# Designing a minibinder against a RelE/ParE family toxin

The target was a RelE/ParE family toxin from a type II toxin-antitoxin system of Chloroflexota.

Target sequence: MTPVYRLRYDREFWRQLERLPGDIRNLARQKIRALADQPRPAQAKELDEHPGYFRLWLPRDYRLIWQVSDEERIVDLFYVGQKLPDLYERLGLGRKRE

The starting design was a 69-residue minibinder: MRIFRRRRRYYRRHRRYIRRLLSALRSGSGRRLRAALAALRAAEDDDEALLVFIFAVKLYNYENEERSA

The site on the target spanned strands bearing Y53, I65, F78 and Y79, a loop from L47 to H50, and helical residues including E12, L84, L87, Y88 and L91. All structures and binding changes were computed, not measured, and reflected how a structure prediction model rated each variant's interface. Each candidate was made from the best design so far, the incumbent.

## 1. D47E and K58M

Both mutations lay in binder helix 3, with unknown contacts because the starting design had no reliable placement on the target. Predicted affinity fell. The candidate could not be placed reliably either, leaving the loss unexplained.

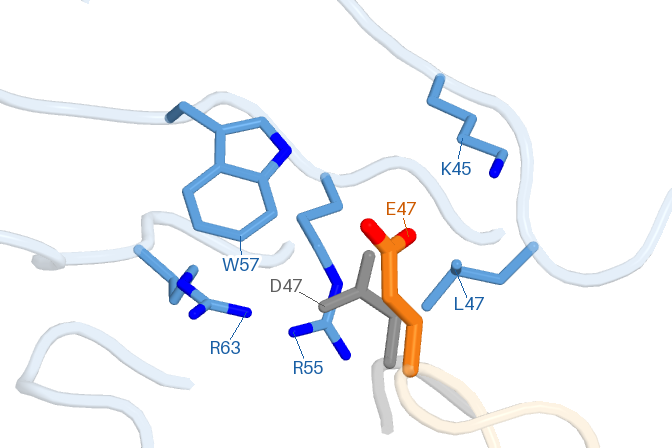
Binder D47E near target R55, W57 and R63, with the old side chain gray, the new one orange and target residues blue. Dashes in these pictures mark polar contacts in a single prediction; the description keeps to bonds found in a majority of the models.

## 2. L51V

This mutation shortened a hydrophobic side chain in helix 3 of the still unplaced binder. The modelled interaction got stronger, making this the incumbent. V51 nestled against target L47, H50, I65 and F78, a patch that probably accommodated valine more easily than leucine.

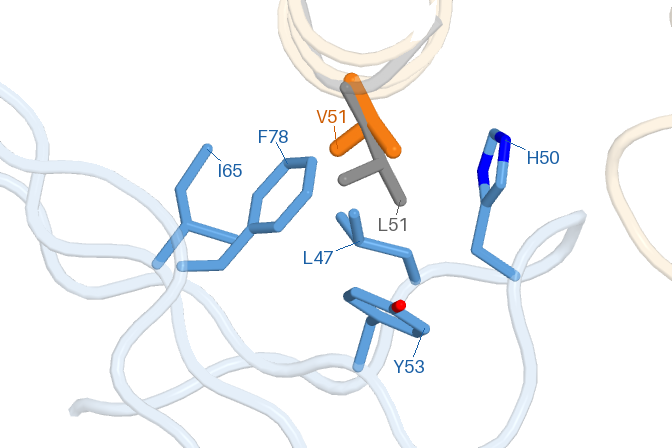
Binder L51V among target L47, H50, I65 and F78.

## 3. H14V and I54W

Binder H14, in helix 1, had hydrogen-bonded to target E49 and touched H50; binder I54, in helix 3, had rested on target F78, Y79 and L87. Replacing both brought a predicted loss. Placement became uncertain, perhaps through tryptophan's bulk, the missing hydrogen bond, or both.

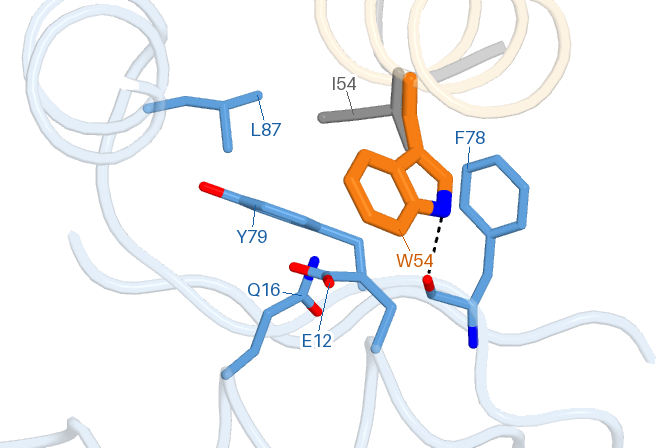
Binder I54W beside target F78, Y79 and L87.

## 4. G30R and N61R

Binder G30, in helix 2, had grazed target Y88, while binder N61, in helix 3, had no consistent partner. Predicted affinity rose, and both arginines were carried forward. R30 formed a salt bridge with target E89. R61 formed one with target E12, touched L93 and hydrogen-bonded to the L91 backbone. Charge pairing plausibly helped, though neither mutation was tested alone here.

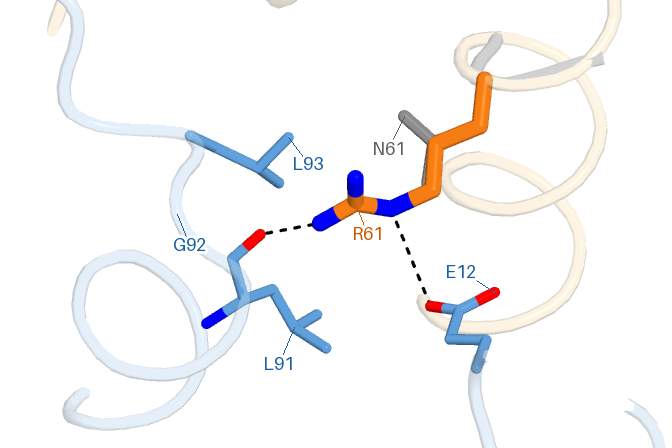
Binder N61R near target E12, L91 and L93.

## 5. R7H

R7, in a binder loop, had leaned on target P51. With histidine the modelled interaction got weaker. H7 only brushed target Y53 and Q67, suggesting that arginine's reach or charge had been useful.

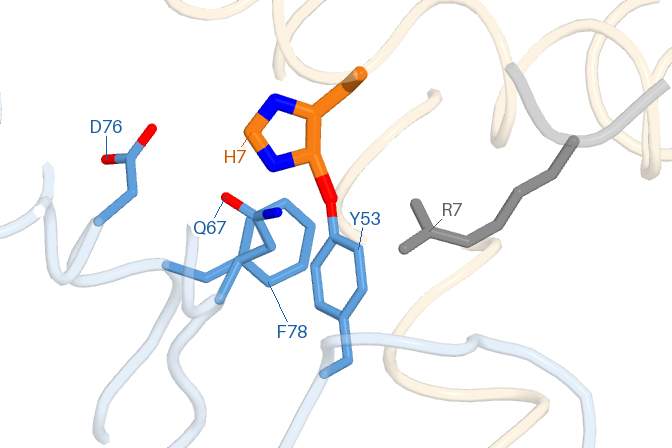
Binder R7H near target Y53, Q67 and D76, with the old binder laid onto the new pose.

## 6. E48S

E48, in binder helix 3, had lain against target L47, E49 and H50, hydrogen-bonding to H50 and the backbone of D48 and E49 despite D48's like charge. Predicted affinity fell sharply. No dependable binding arrangement remained, and serine was probably too short to hold that loop in the same way.

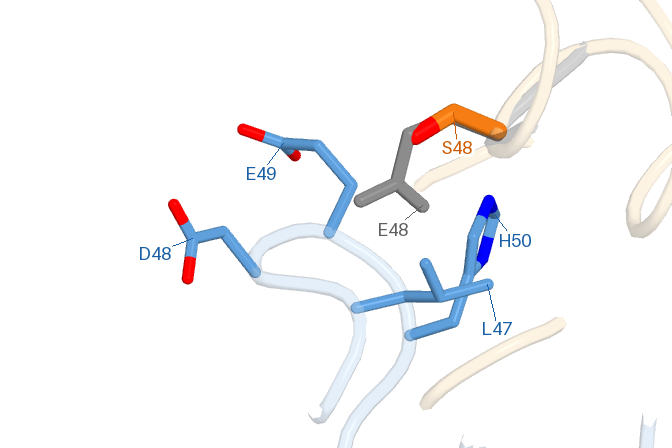
Binder E48S at target L47, D48, E49 and H50.

## 7. L33K and V51M

Binder L33, in helix 2, had contacted target Y88, and binder V51 had occupied the patch of target L47, H50, I65 and F78. The result was a large predicted loss, with no trustworthy placement. Lysine may have disturbed a hydrophobic contact, or methionine may have crowded the patch.

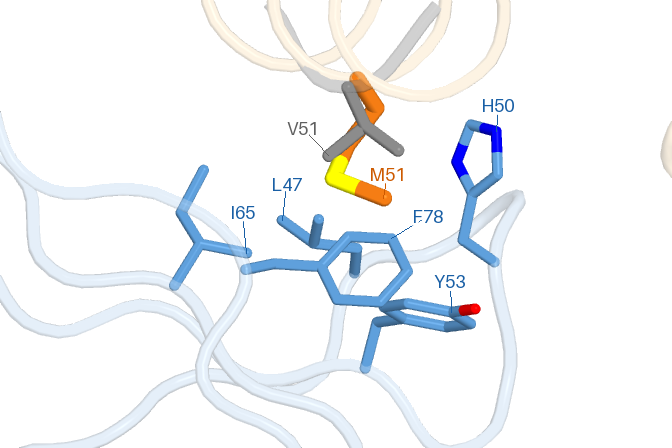
Binder V51M among target L47, H50, I65 and F78.

## 8. I54L

Binder I54, resting on target F78 and Y79, was exchanged for its isomer. The modelled interaction weakened. Leucine met the same rings, but binder V51 lost its packing with target F78, as did binder E48 with target H50. The different branching apparently altered how helix 3 sat.

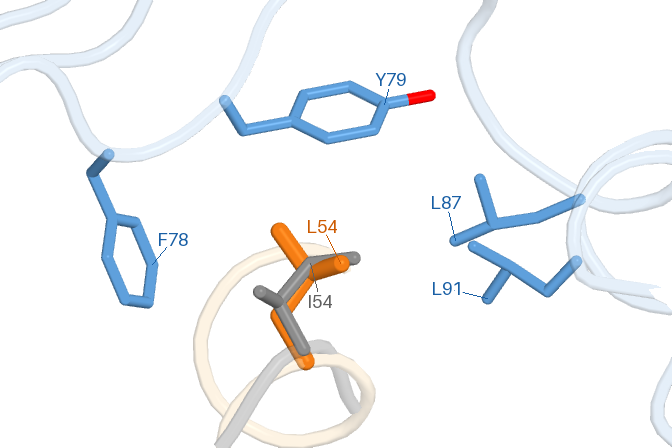
Binder I54L against target F78 and Y79.

## 9. F53Y

This mutation added a hydroxyl to binder F53, a helix 3 residue touching target L87. Predicted affinity fell. Tyrosine kept that contact, while binder Y10 lost its hold on target H50 and binder R13 its salt bridge with target E49. A polar group may have suited the leucine-rich surface poorly, though local contacts did not explain the distant changes.

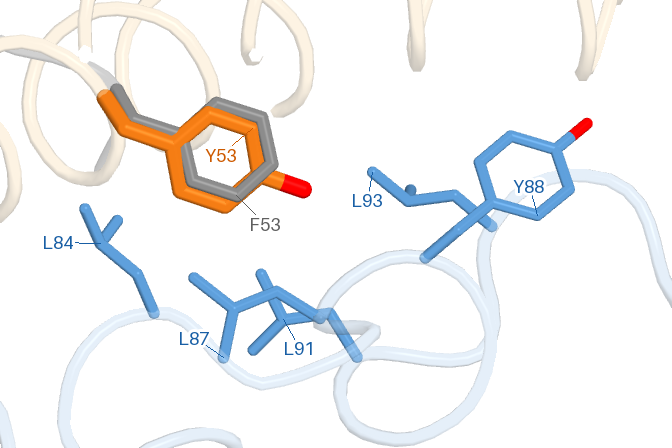
Binder F53Y near target L84, L87 and L91.

## 10. R61F

Binder R61 had paired with target E12, touched L93 and hydrogen-bonded to the L91 backbone. Phenylalanine gave a predicted loss. It contacted only target L91, and a bulky nonpolar ring was probably a poor neighbour for the acidic E12.

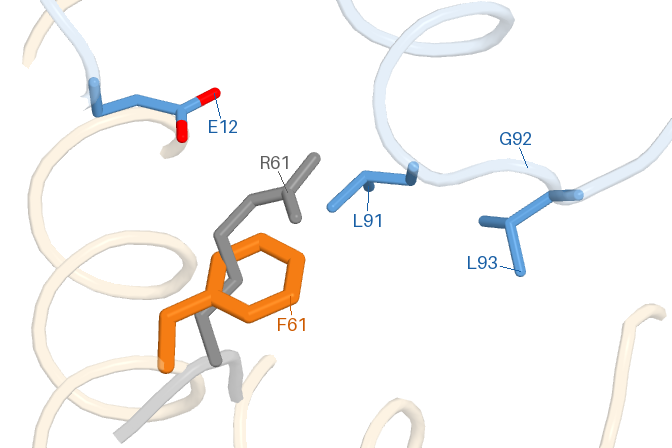
Binder R61F near target E12, L91 and L93.

## 11. L33M and V51N

Binder L33 had sat against target Y88, and binder V51 against target L47, H50, I65 and F78. The modelled interaction became much weaker, and the binder's position was unresolved. Burying polar asparagine in a largely hydrophobic patch was a plausible cause, but L33M could have contributed.

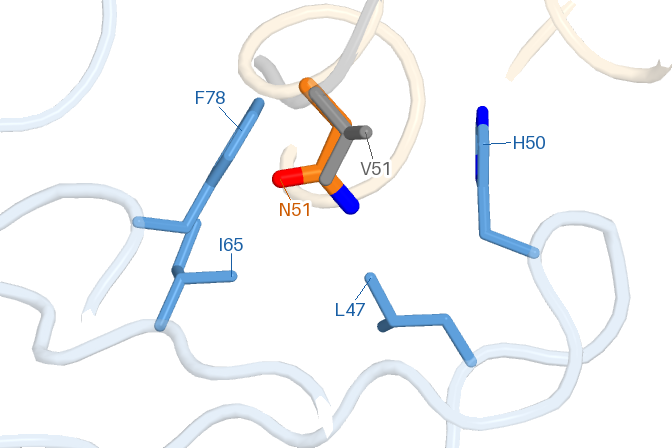
Binder V51N near target L47, H50, I65 and F78, with the variant laid onto the earlier design's pose.

## 12. Y10L and H14N

In binder helix 1, Y10 had touched target E49 and H50, hydrogen-bonding to the latter, and H14 had touched target E49. The pair produced a predicted gain and entered the incumbent. L10 settled against target H50 and Y53, while N14 skimmed target H50. Binder R6 and R7 gained salt bridges to target E72 and D76, respectively, so the benefit may have come partly from repositioning the binder's N-terminal region.

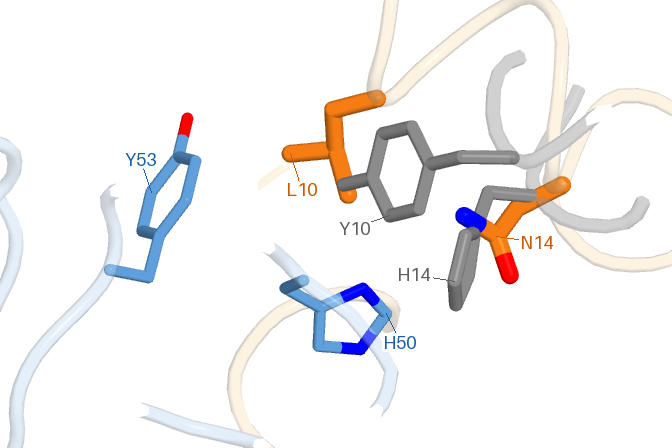
Binder Y10L and H14N near target H50 and Y53, with the old binder laid onto the new pose.

## 13. R61N

This reversion removed the binder arginine that engaged target E12 and the L91 backbone. Predicted affinity was about unchanged, and the incumbent kept R61. Asparagine scarcely reached target E12, so the salt bridge appeared dispensable in this background.

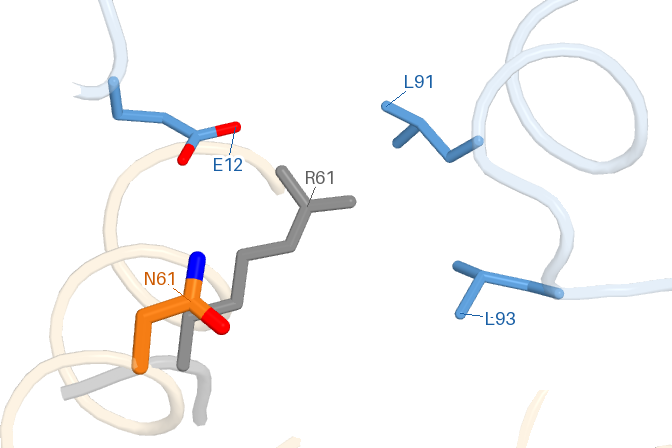
Binder R61N near target E12, L91 and L93.

## 14. E44W and A49Q

Binder loop residue E44 had hydrogen-bonded to target H50, and binder A49, in helix 3, had just reached target L84. A large predicted loss followed. W44 lay against target E49 and Q49 against target L84. Either larger side chain might have fitted awkwardly, but the contacts offered no clear explanation.

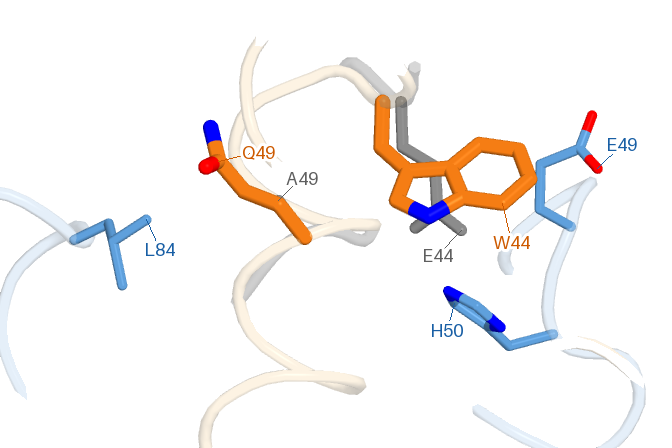
Binder E44W and A49Q with target E49, H50 and L84.

## 15. E48Y and A49L

Binder E48 had gripped the target's L47 to H50 loop, while binder A49 had lightly touched target L84. Predicted affinity fell steeply. L49 packed against target L84, and Y48 stayed on the loop but lacked the hydrogen bonds to the target's D48 and E49 backbone. Their absence probably mattered, although A49L's share was unknown.

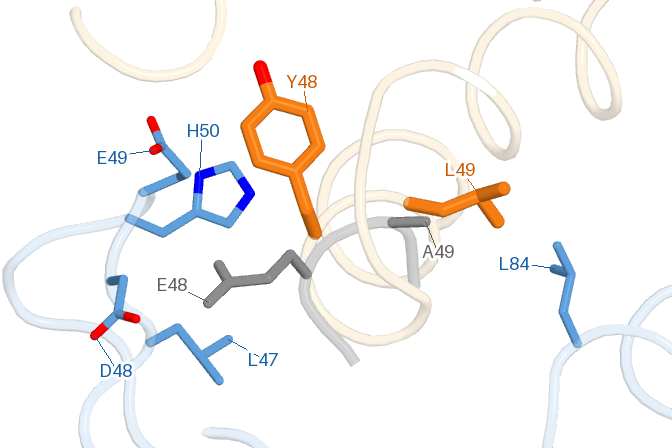
Binder E48Y and A49L with target L47, D48, E49, H50 and L84.

## 16. R30H and E48K

Binder R30 had by now come to rest on target Y88 and G94, and binder E48 still held the target loop. The modelled interaction got far weaker. H30 hydrogen-bonded to target Y88, while K48 lost the bonds to the target's D48 and E49 backbone. A positive charge beside these acidic residues seemingly could not replace a hydrogen-bond acceptor, though R30H complicated that reading.

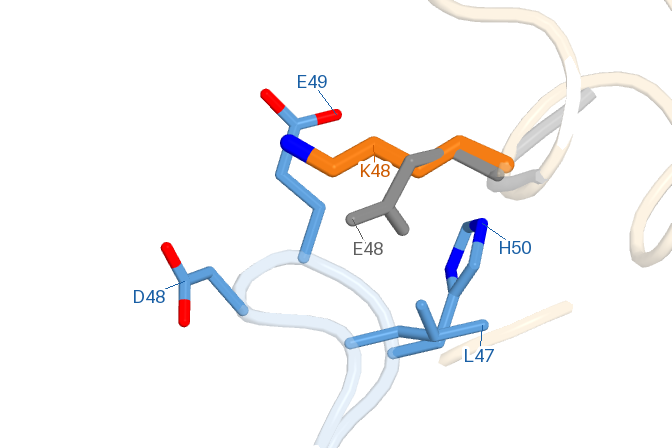
Binder E48K at target L47, D48, E49 and H50.

## 17. E48Y

Here the binder's loop-binding glutamate became tyrosine with no accompanying mutation. The predicted loss was large. Packing with target L47 and the bonds to the D48 and E49 backbone disappeared, as did binder D47's hydrogen bond to target W57. E48Y alone was thus enough for a severe loss, probably because the loop favored a carboxylate.

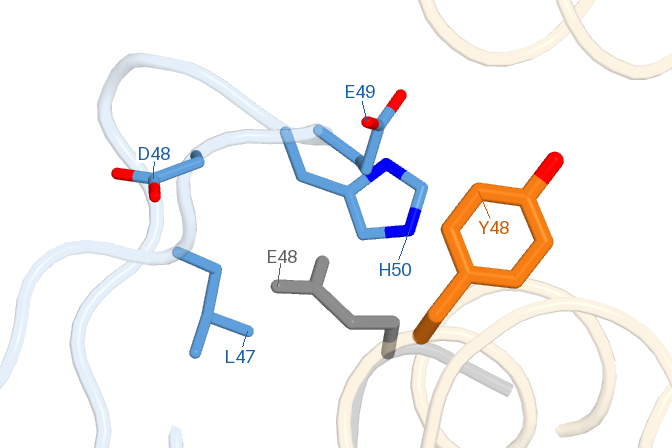
Binder E48Y at target L47, D48, E49 and H50.

## 18. E44Y

Binder E44, hydrogen-bonded to target H50, was replaced by tyrosine. Predicted affinity rose, and the candidate became the incumbent. Y44 lay across target E49 and H50, and binder N14 and E48 gained hydrogen bonds to H50, although E48 gave up its other contacts there. Aromatic packing and less negative charge beside an acidic loop may both have helped. The earlier loss with tryptophan could have reflected its greater bulk or the accompanying A49Q.

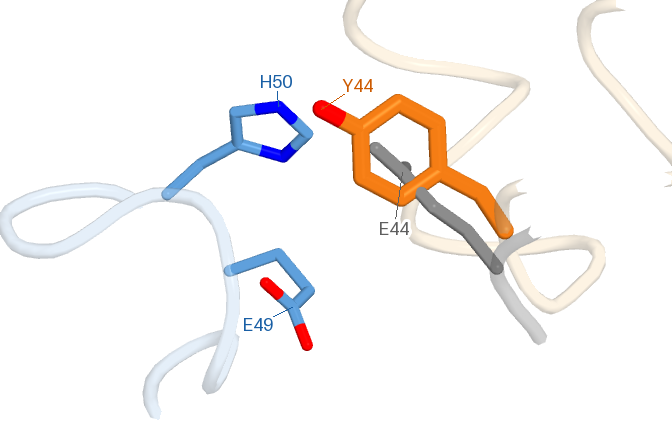
Binder E44Y beside target E49 and H50.

## 19. R20A

R20, in binder helix 1, had made no lasting contact with the target. The modelled interaction stayed about the same, and the mutation was not kept. Alanine found no partner either, consistent with a position outside the interface.

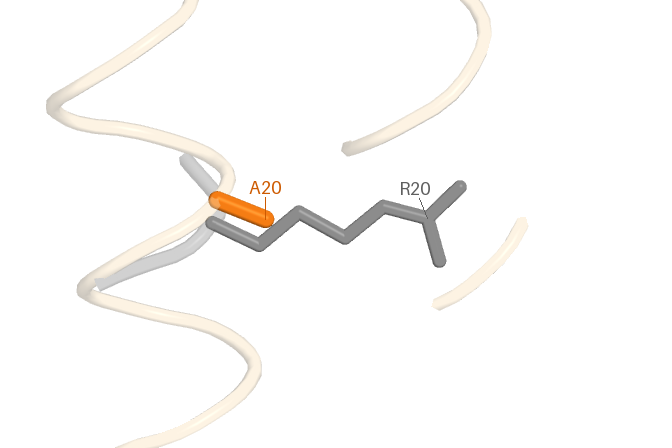
Binder R20A, with no target residue close enough to be drawn.

## The final design

Candidate 18 was the best overall, carrying Y10L, H14N, G30R, E44Y, L51V and N61R. Its modelled interaction was far stronger than the starting design's, and its interface was predicted with confidence.

Final sequence: MRIFRRRRRLYRRNRRYIRRLLSALRSGSRRRLRAALAALRAAYDDDEALVVFIFAVKLYRYENEERSA

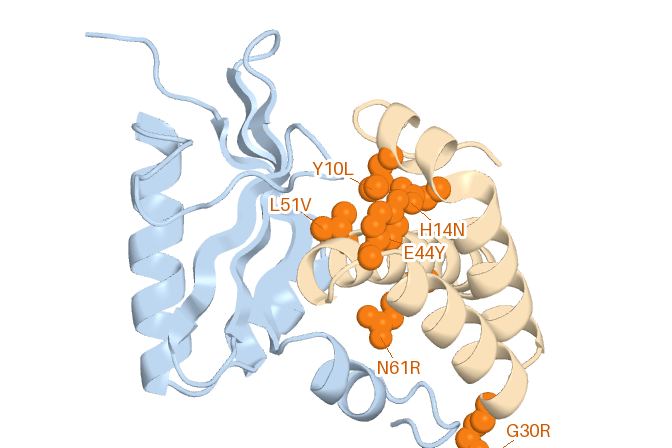
The final complex, with the target pale blue, the binder pale orange and side chains differing from the start as orange spheres.

## What this target wanted from a binder

The predictions favored a closely fitted hydrophobic face on binder helix 3: valine at 51 against target L47, Y53, I65 and F78, isoleucine at 54 against target F78 and Y79, and phenylalanine at 53 against target L84, L87 and L91. They also strongly favored glutamate at binder position 48, hydrogen-bonded to the target's loop backbone. Salt bridges flanked this core, from binder D47 to target R55 and R63 and from binder K58 to target D10, though their individual value was untested.

Around the edge, the predictions preferred binder tyrosine at 44 over target E49 and H50, leucine at 10 together with asparagine at 14, and arginine at 7, which ended up paired with target D76. Binder position 61 accepted arginine or asparagine about equally.

The binder changes they argued against were replacing E48, putting phenylalanine at 61, and even the conservative I54L and F53Y. Longer or polar residues at 51 and larger ones at 49 also looked risky, but apart from leucine at 51, that evidence came only from paired mutations.